# Mutating an antibody Fv against a small CPxCG-related zinc finger protein

The target is a bacterial small CPxCG-related zinc finger protein.

Target sequence: MNRIDRAFDTRPDLEREWLQDNTWCDACGEADLGMTSPYEYEQDGRIYVEGQCRRCGRQVRSEVKVENAG

Starting Fv, numbered sequentially along each chain: VH: EVQLVESGGGLVQPGGSLRLSCAASGFTSSKYFAHWVRQAPGKGLEWVASIGSKGRYISYADSVKGRFTISADTSKNTAYLQMNSLRAEDTAVYYCARHEWAVIGPTIRIYDTDYWGQGTLVTVSS VL: DIQMTQSPSSLSASVGDRVTITCRASQSILYYLAWYQQKPGKAPKLLIYSASSLQSGVPSRFSGSRSGTDFTLTISSLQPEDFATYYCQQSFGLFLWTFGQGTKVEIK

A model of the two together, with the target as the first chain:
């Protein structure tokens, strides 16, 4: 509901590259195909990066989450 | 169990070179960053360089750009730091550290894993 | 580049005291901040990740909080094993780490 746009282009080049490379495409059923035209926002305390799958062009959305590995 | 072991430290004259190694064992993930972090005697932690798995996403601190080169050999599960044109201010304990990530469906999980080696001492002195 | 300003540089405290250490980021890093403990001759040990989340195995007397670009590590009741140096570390750039200069906590 409350979406806060973020300036993806202010991230360092390597971070933008990493975020665009590490994706999941539901349509292709495959990880790491990458995305084009990335757009970043915050919603409900979570960070999202959205774009189009580099293979199929369908919308892909990544949630970026920091976790304890165990 | 997971383990990181640094090696290659020693005494070297200014202008000299050393190659540090960080051997990893017990890790199963193919998605990780390896980092070098140094600590001069009595001083704080200073990040030096990072490399992503498969040799991508390489970055350096300004203080070492042009003199140090980070690399990785995935077949040996080892990261390296080639240090050239060494200076007295490079004297420090050099730690390697690693953290991992995974793509789990639409979630990129970045694991704050606490994997550090015990360090290797580099002394640059005449 | 993101700079981390940590304060104080050192402090003296007694067992049982409440200890507060702060870091300020030079720009927004959201909640991507970690706190480390380091004892002499040892590698750093992760205490807090994501600004306020306690790492597994770390006692509950440790806590972290965030207000904007200001981050705080609190030890609610200092124990003898807590005398160490503490570092904040921003991880907003997942592989471009910046540490604060450290805070040495000494026994009074």
């Amino acid at each position: 509901m409350n979406r806060i746009d973020r300036a993806f282009d202010t991230r360092p080049d390597l971070e933008r590259e990493w975020l665009q490379d590490n994706t999941w495409c539901d349509a292709c059923g495959e990880a790491d195909l990458g995305m084009t035209s990335p757009y970043e926002y915050e919603q409900d305390g979570r960070i999202y990066v959205e774009g189009q799958c580099r293979r199929c062009g369908r919308q892909v959305r990544s949630e970026v989450k920091v976790e304890n590995a165990g | 169990e997971v383990q990181l072991v640094e090696s290659g430290g020693g005494l070297v004259q200014p202008g000299g070179s050393l190659r540090l190694s960080c051997a990893a064992s017990g890790f199963t993930s193919s998605k990780y960053f390896a980092h070098w972090v140094r600590q001069a005697p009595g001083k704080g932690l200073e990040w030096v360089a990072s490399i992503g798995s498969k040799g991508r996403y390489i970055s350096y601190a300004d203080s070492v750009k042009g003199r140090f080169t980070i690399s990785a050999d995935t077949s040996k599960n080892t990261a390296y730091l080639q240090m050239n044109s060494l200076r007295a201010e490079d004297t420090a304990v050099y730690y390697c550290a690693r953290h991992e990530w995974a793509v789990i469906g639409p979630t990129i999980r970045i694991y704050d894993t606490d994997y550090w080696g015990q360090g290797t001492l580099v002394t640059v002195s005449s | 580049d993101i700079q981390m300003t940590q304060s104080p540089s050192s402090l003296s405290a007694s067992v049982g005291d409440r200890v507060t250490i702060t870091c300020r980021a030079s720009q927004s890093i959201l909640y991507y901040l970690a706190w480390y403990q380091q004892k002499p001759g040892k590698a750093p040990k992760l205490l807090i990740y994501s600004a306020s989340s306690l790492q597994s195995g770390v006692p509950s007397r440790f806590s972290g909080s965030r207000s904007g670009t200001d981050f705080t590590l609190t030890i609610s009741s200092l124990q003898p094993e807590d005398f160490a140096t503490y570092y904040c570390q921003q991880s907003f750039g997942l592989f471009l780490w910046t540490f604060g200069q450290g805070t040495k906590v000494e026994i009074k």

All structures here are computer models, and the effects on binding are predicted from them rather than measured.

## Heavy P106N

The heavy P106N mutant is predicted to engage the target more strongly than the starting design does. This CDR-H3 position makes a main-chain hydrogen bond with target E63 as either proline or asparagine, so the differences lie elsewhere. Heavy T107 settles against target E63 and light F92 reaches target I47, while heavy K31 loses its hydrogen bond to target N22 and heavy V103 leaves target W24.

Removing the proline ring may let the loop lie more comfortably along the target strand. This mutant becomes the baseline on which further mutations are made.

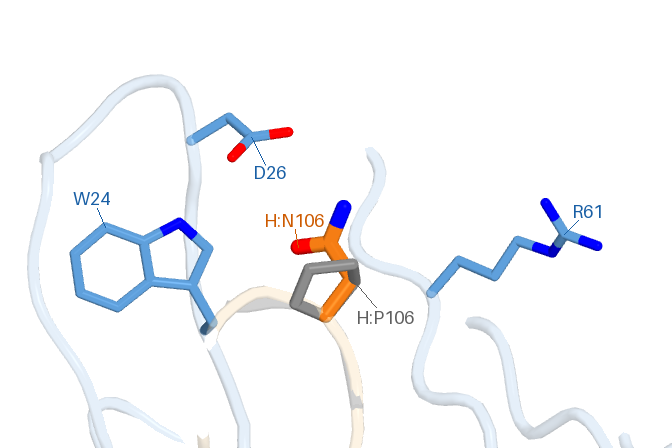
Heavy P106N, with the old side chain in gray, the new one in orange, and target W24, D26 and R61 in blue. The close-ups each come from a single predicted structure, whose polar contacts are dashed; the description keeps to bonds found in a majority of the models.

## Heavy I58M, light S28Y and light L94K

With heavy I58M, light S28Y and light L94K introduced, predicted affinity falls below the baseline's. Light L94, in CDR-L3, lies against target E15 and W18 and has a backbone hydrogen bond to that glutamate, whereas the lysine finds no lasting partner. In CDR-L1, light Y28 gains a hydrogen bond to target E42, while in CDR-H2, heavy 58 still only grazes target L14. Light F92 also loses target I47.

Losing a hydrophobic contact on the target helix is a plausible cost, but this mutant cannot separate the three mutations. None is kept.

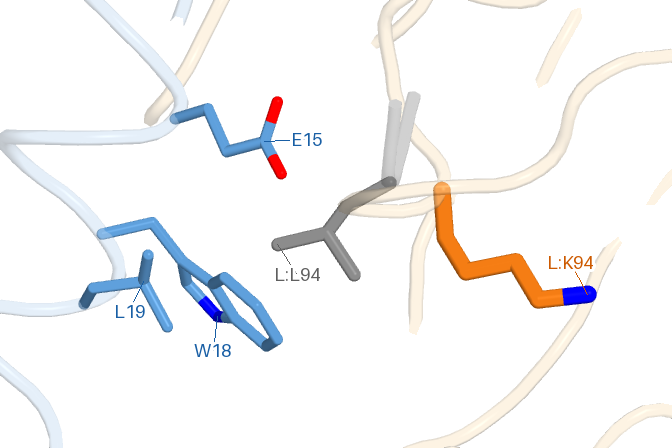
Light L94K beside target E15, W18 and L19.

## Heavy W101Y, heavy I110L and light F92Y

For heavy W101Y, heavy I110L and light F92Y together, we'd expect weaker binding than the baseline's. Heavy W101 rests on target W18 and N22 and hydrogen-bonds to the latter; the tyrosine confines its packing and hydrogen bonding to target W18. Heavy L110 keeps the main-chain bonds to target K65 and E67 and the contact with target V66, but no longer reaches target W18. Light Y92 trades target R11 for R6, to which it hydrogen-bonds.

The β-branched isoleucine may be better shaped to bridge the target's strand and helix, though that change is not isolated here. The baseline stands.

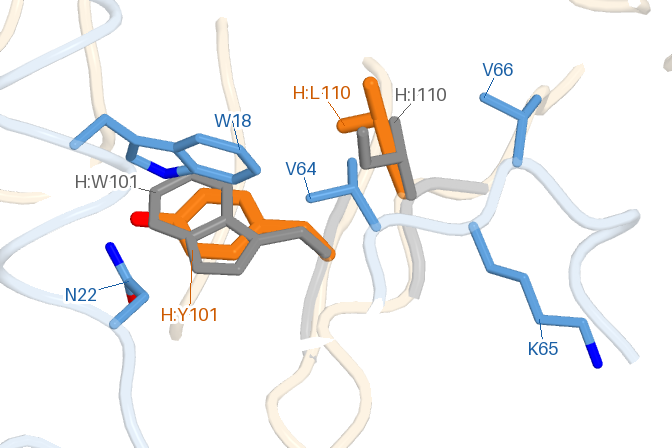
Heavy I110L and W101Y with target W18, N22, V64, K65 and V66.

## Heavy Y57L

Heavy Y57L is likely a setback. The CDR-H2 tyrosine lays its ring against target E17 and W18 and hydrogen-bonds to target D21. Leucine preserves both packing contacts and adds target L14, but has no hydroxyl to offer the aspartate. Extra hydrophobic contact apparently does not make up for the ring and its polar tip, so the tyrosine stays.

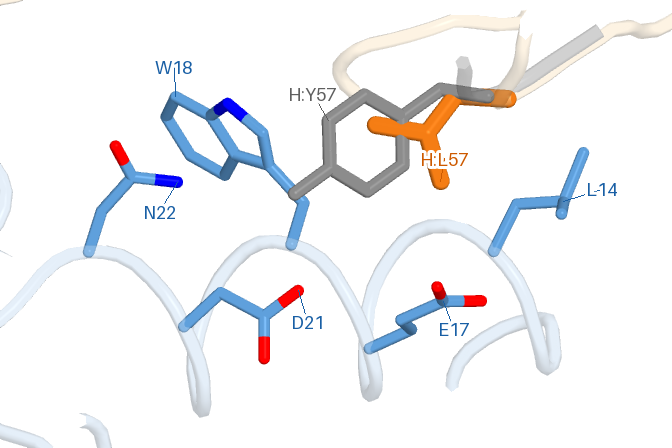
Heavy Y57L with target L14, E17, W18, D21 and N22.

## Heavy F33Y

When it comes to heavy F33Y, modelled binding gets worse. Both rings sit against target W18 from CDR-H1, and the only other change is that heavy K31 regains its hydrogen bond to target N22. The contacts do not explain the loss, although a hydroxyl buried without a partner could. Phenylalanine is retained.

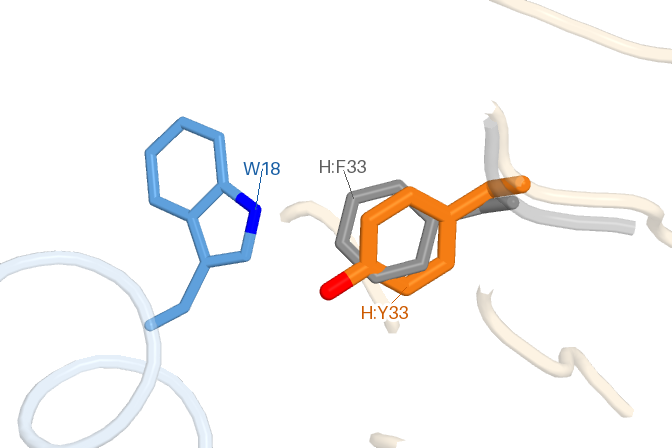
Heavy F33Y next to target W18.

## Light Y32F

The light Y32F mutant is computed to bind more tightly than the baseline. In CDR-L1, the tyrosine touches target I47 and V66 and hydrogen-bonds to the backbone of target V64. Phenylalanine gives up that bond and nestles against all three residues.

This patch is aliphatic, so the hydroxyl may cost more to desolvate than its bond returns. Light Y32F joins heavy P106N in the baseline.

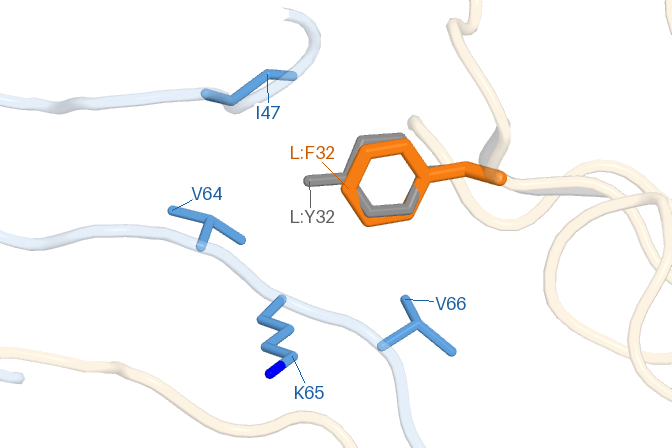
Light Y32F among target I47, V64, K65 and V66.

## Heavy W101Y, Y111T and D112P

With heavy W101Y, Y111T and D112P in CDR-H3, predicted affinity rises. Heavy Y101 again drops target N22 and hydrogen-bonds to target W18. Heavy T111 only brushes target E67 and A69, where the tyrosine made firm contact. Heavy P112, lacking an amide hydrogen, loses the main-chain bond to target E67 but fits against target V66, E67 and N68.

Nearby, heavy R109 exchanges its salt bridge with target E67 for contact with target A69, light Y49 gains a hydrogen bond to target N68, and heavy T107 leaves target E63. The end of the target strand may be better seated, but the gain belongs to the set. All three mutations enter the baseline.

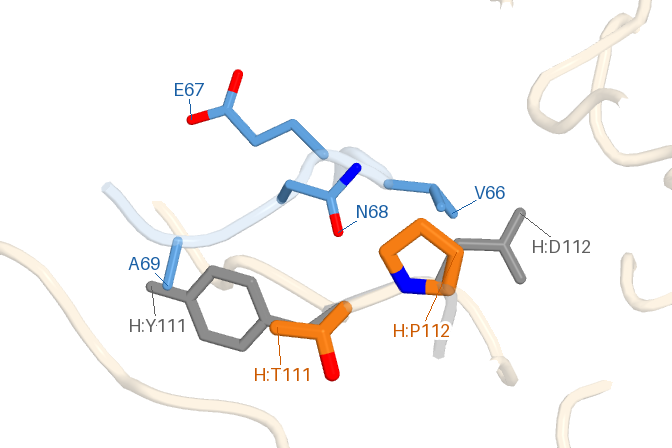
Heavy D112P and Y111T alongside target V66, E67, N68 and A69.

## Heavy R56H, Y101K and I110T

For heavy R56H, Y101K and I110T, we'd expect far weaker binding than the baseline's. Heavy R56, in CDR-H2, forms salt bridges with target E17 and D21; the shorter, mostly neutral histidine holds on to nothing. Heavy K101 still lies against target W18 but loses the hydrogen bond. Heavy T110 keeps its backbone pairing while its side chain lets go of target W18 and V66.

Charge pairing and hydrophobic contact disappear together, which probably accounts for the size of the drop, though the individual shares are unknown. All three are discarded.

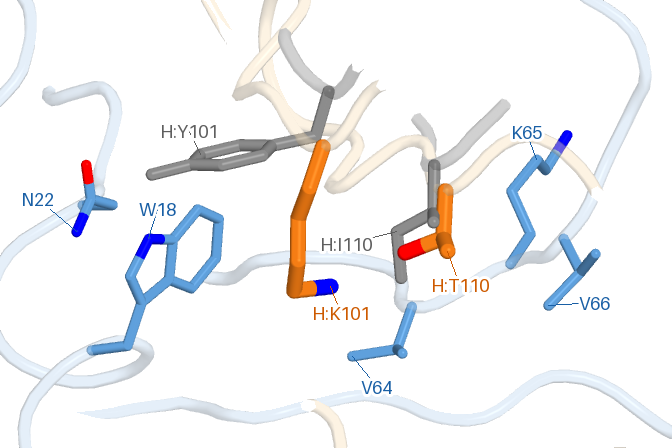
Heavy I110T and Y101K with target W18, N22, V64, K65 and V66.

## Light L30I

Light L30I is likely a wash. Either isomer contacts target I47 from CDR-L1, with leucine also reaching target E42 and isoleucine target R6. The shared aliphatic contact may matter more than the branching, and the baseline keeps leucine.

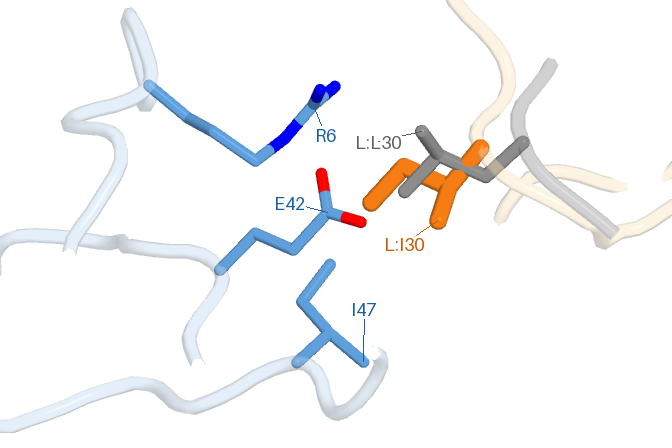
Light L30I near target R6, E42 and I47.

## Heavy Y101H

As for heavy Y101H, predicted binding stays about where it was. Histidine remains against target W18 without the tyrosine's hydrogen bond, suggesting that the bond adds little as long as a ring fills this space. Tyrosine remains in the baseline.

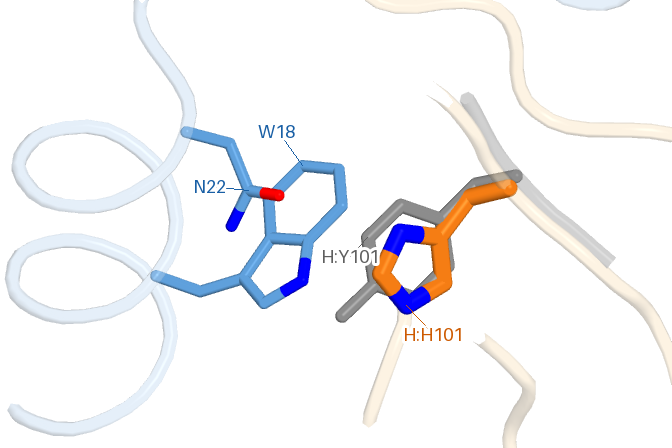
Heavy Y101H beside target W18 and N22.

## Heavy I58M

The heavy I58M mutant is predicted to engage the target less strongly than the baseline does. Neither side chain does more than skim target L14. Elsewhere, heavy Y57 gains target L14 and light L94 gains target L19, but heavy I110 comes away from target W18. The hydrogen bonds from heavy Y101 to target W18 and heavy K31 to target N22 also go.

The cost therefore looks indirect, and it may have contributed to the earlier triple mutant containing this methionine. Isoleucine stays.

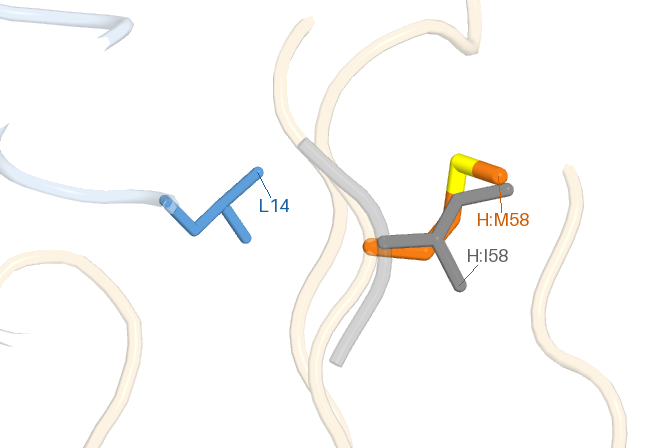
Heavy I58M near target L14.

## Light F95M

With light F95M introduced, computed affinity holds roughly steady. From CDR-L3, methionine covers target L14, E15 and W18 just as phenylalanine does, so hydrophobic bulk seems sufficient here without a ring. The mutation is not carried forward.

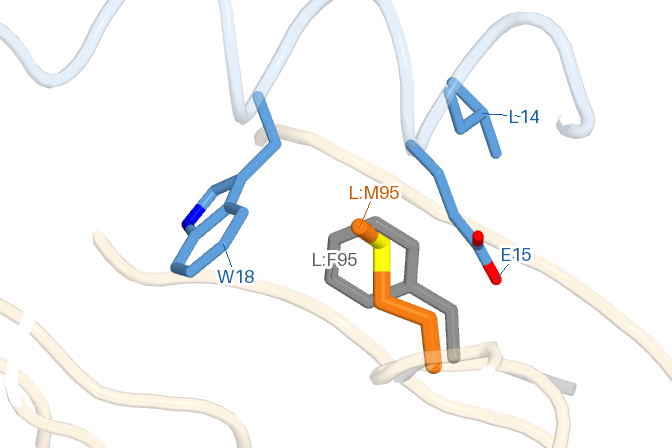
Light F95M with target L14, E15 and W18.

## Heavy G105N

For heavy G105N, we'd expect binding on par with the baseline's. This CDR-H3 position is at the fringe of target W24 with or without a side chain, and the asparagine finds no new partner. Glycine is kept.

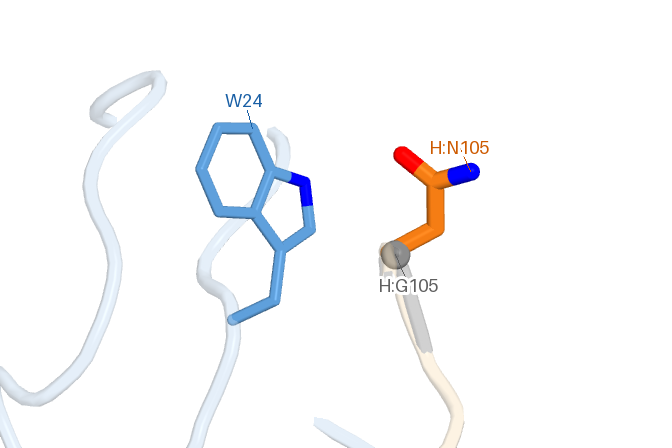
Heavy G105N near target W24.

## Heavy P112D

Heavy P112D, a reversion to the starting residue, is likely a step backward. Aspartate restores the main-chain bond to target E67, and heavy R109 recovers its salt bridge there. However, position 112 now leans only on target V66, heavy R109 leaves target A69, and light Y49 swaps its hydrogen bond to target N68 for contact with target E67.

This isolates one member of the accepted triple and shows that proline contributes in this background. Its close fit, and perhaps its rigidity, seem to outweigh the recovered polar bonds, and it remains in the baseline.

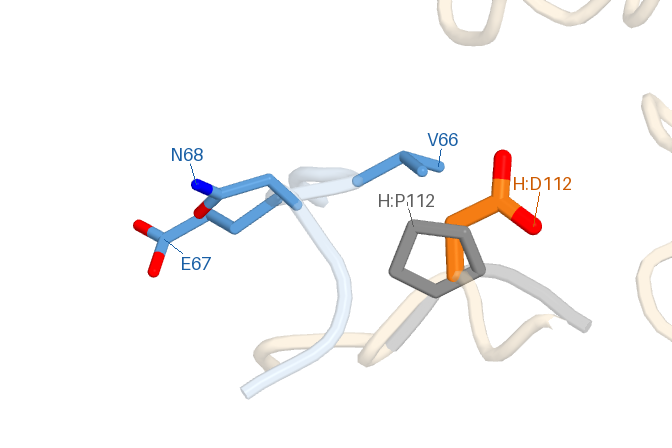
Heavy P112D with target V66, E67 and N68.

## Heavy I58W

When it comes to heavy I58W, modelled binding is essentially unchanged. Tryptophan makes real contact with target L14, heavy I108 reaches target V64, and hydrogen bonds form from heavy N106 to target D26 and from the light S28 backbone to target R6. In return, heavy K31 loses target N22 and D32, and heavy Y101 loses its bond to target W18.

The changes plausibly cancel, and size alone evidently cannot explain methionine's result at this position. The baseline is unchanged.

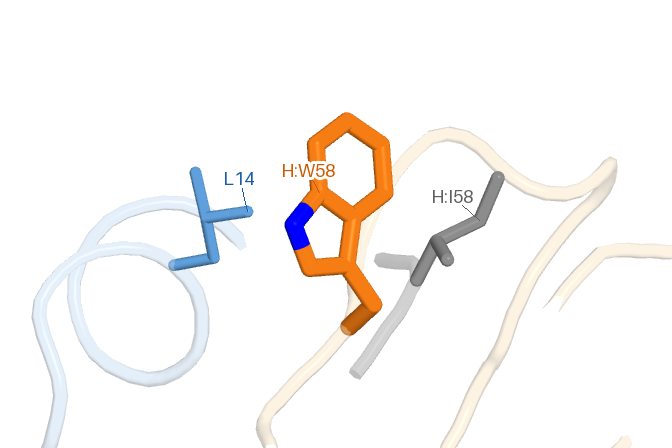
Heavy I58W beside target L14.

## The final design and what this target wants

The best design carries heavy W101Y, P106N, Y111T and D112P with light Y32F. It is predicted to bind far better than the start, with a confidently modelled interface.

Final sequence: VH: EVQLVESGGGLVQPGGSLRLSCAASGFTSSKYFAHWVRQAPGKGLEWVASIGSKGRYISYADSVKGRFTISADTSKNTAYLQMNSLRAEDTAVYYCARHEYAVIGNTIRITPTDYWGQGTLVTVSS VL: DIQMTQSPSSLSASVGDRVTITCRASQSILYFLAWYQQKPGKAPKLLIYSASSLQSGVPSRFSGSRSGTDFTLTISSLQPEDFATYYCQQSFGLFLWTFGQGTKVEIK

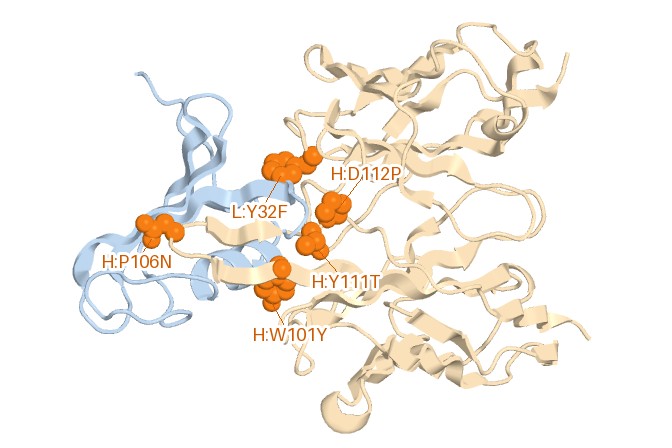
The whole final complex, with the target in pale blue, the binder in pale orange and the side chains that differ from the start as orange spheres.

The predictions favor a CDR-H3 that pairs its backbone with target E63, K65 and E67 through heavy 106, 108 and 110. Isoleucines at heavy 108 and 110 also reach target W18, linking strand and helix. Proline's value depends on its place: asparagine is preferred to it at heavy 106, while it beats aspartate at heavy 112.

Around target W18, the models favor rings and hydrophobic bulk: phenylalanine at heavy 33, tyrosine or histidine at heavy 101, leucine at light 94, and phenylalanine or methionine at light 95. Heavy R56 and Y57 complement the acidic target E17 and D21, and light F32 suits the nonpolar patch at target I47 and V66. Light 30 and heavy 105 tolerate the substitutions tried.

The predictions argue against a hydroxyl on the ring at heavy 33 or light 32, leucine at heavy 57, and methionine at heavy 58. With less certainty, since these appear only in combinations, they also discourage lysine at light 94 or heavy 101 and replacing heavy R56 or I110.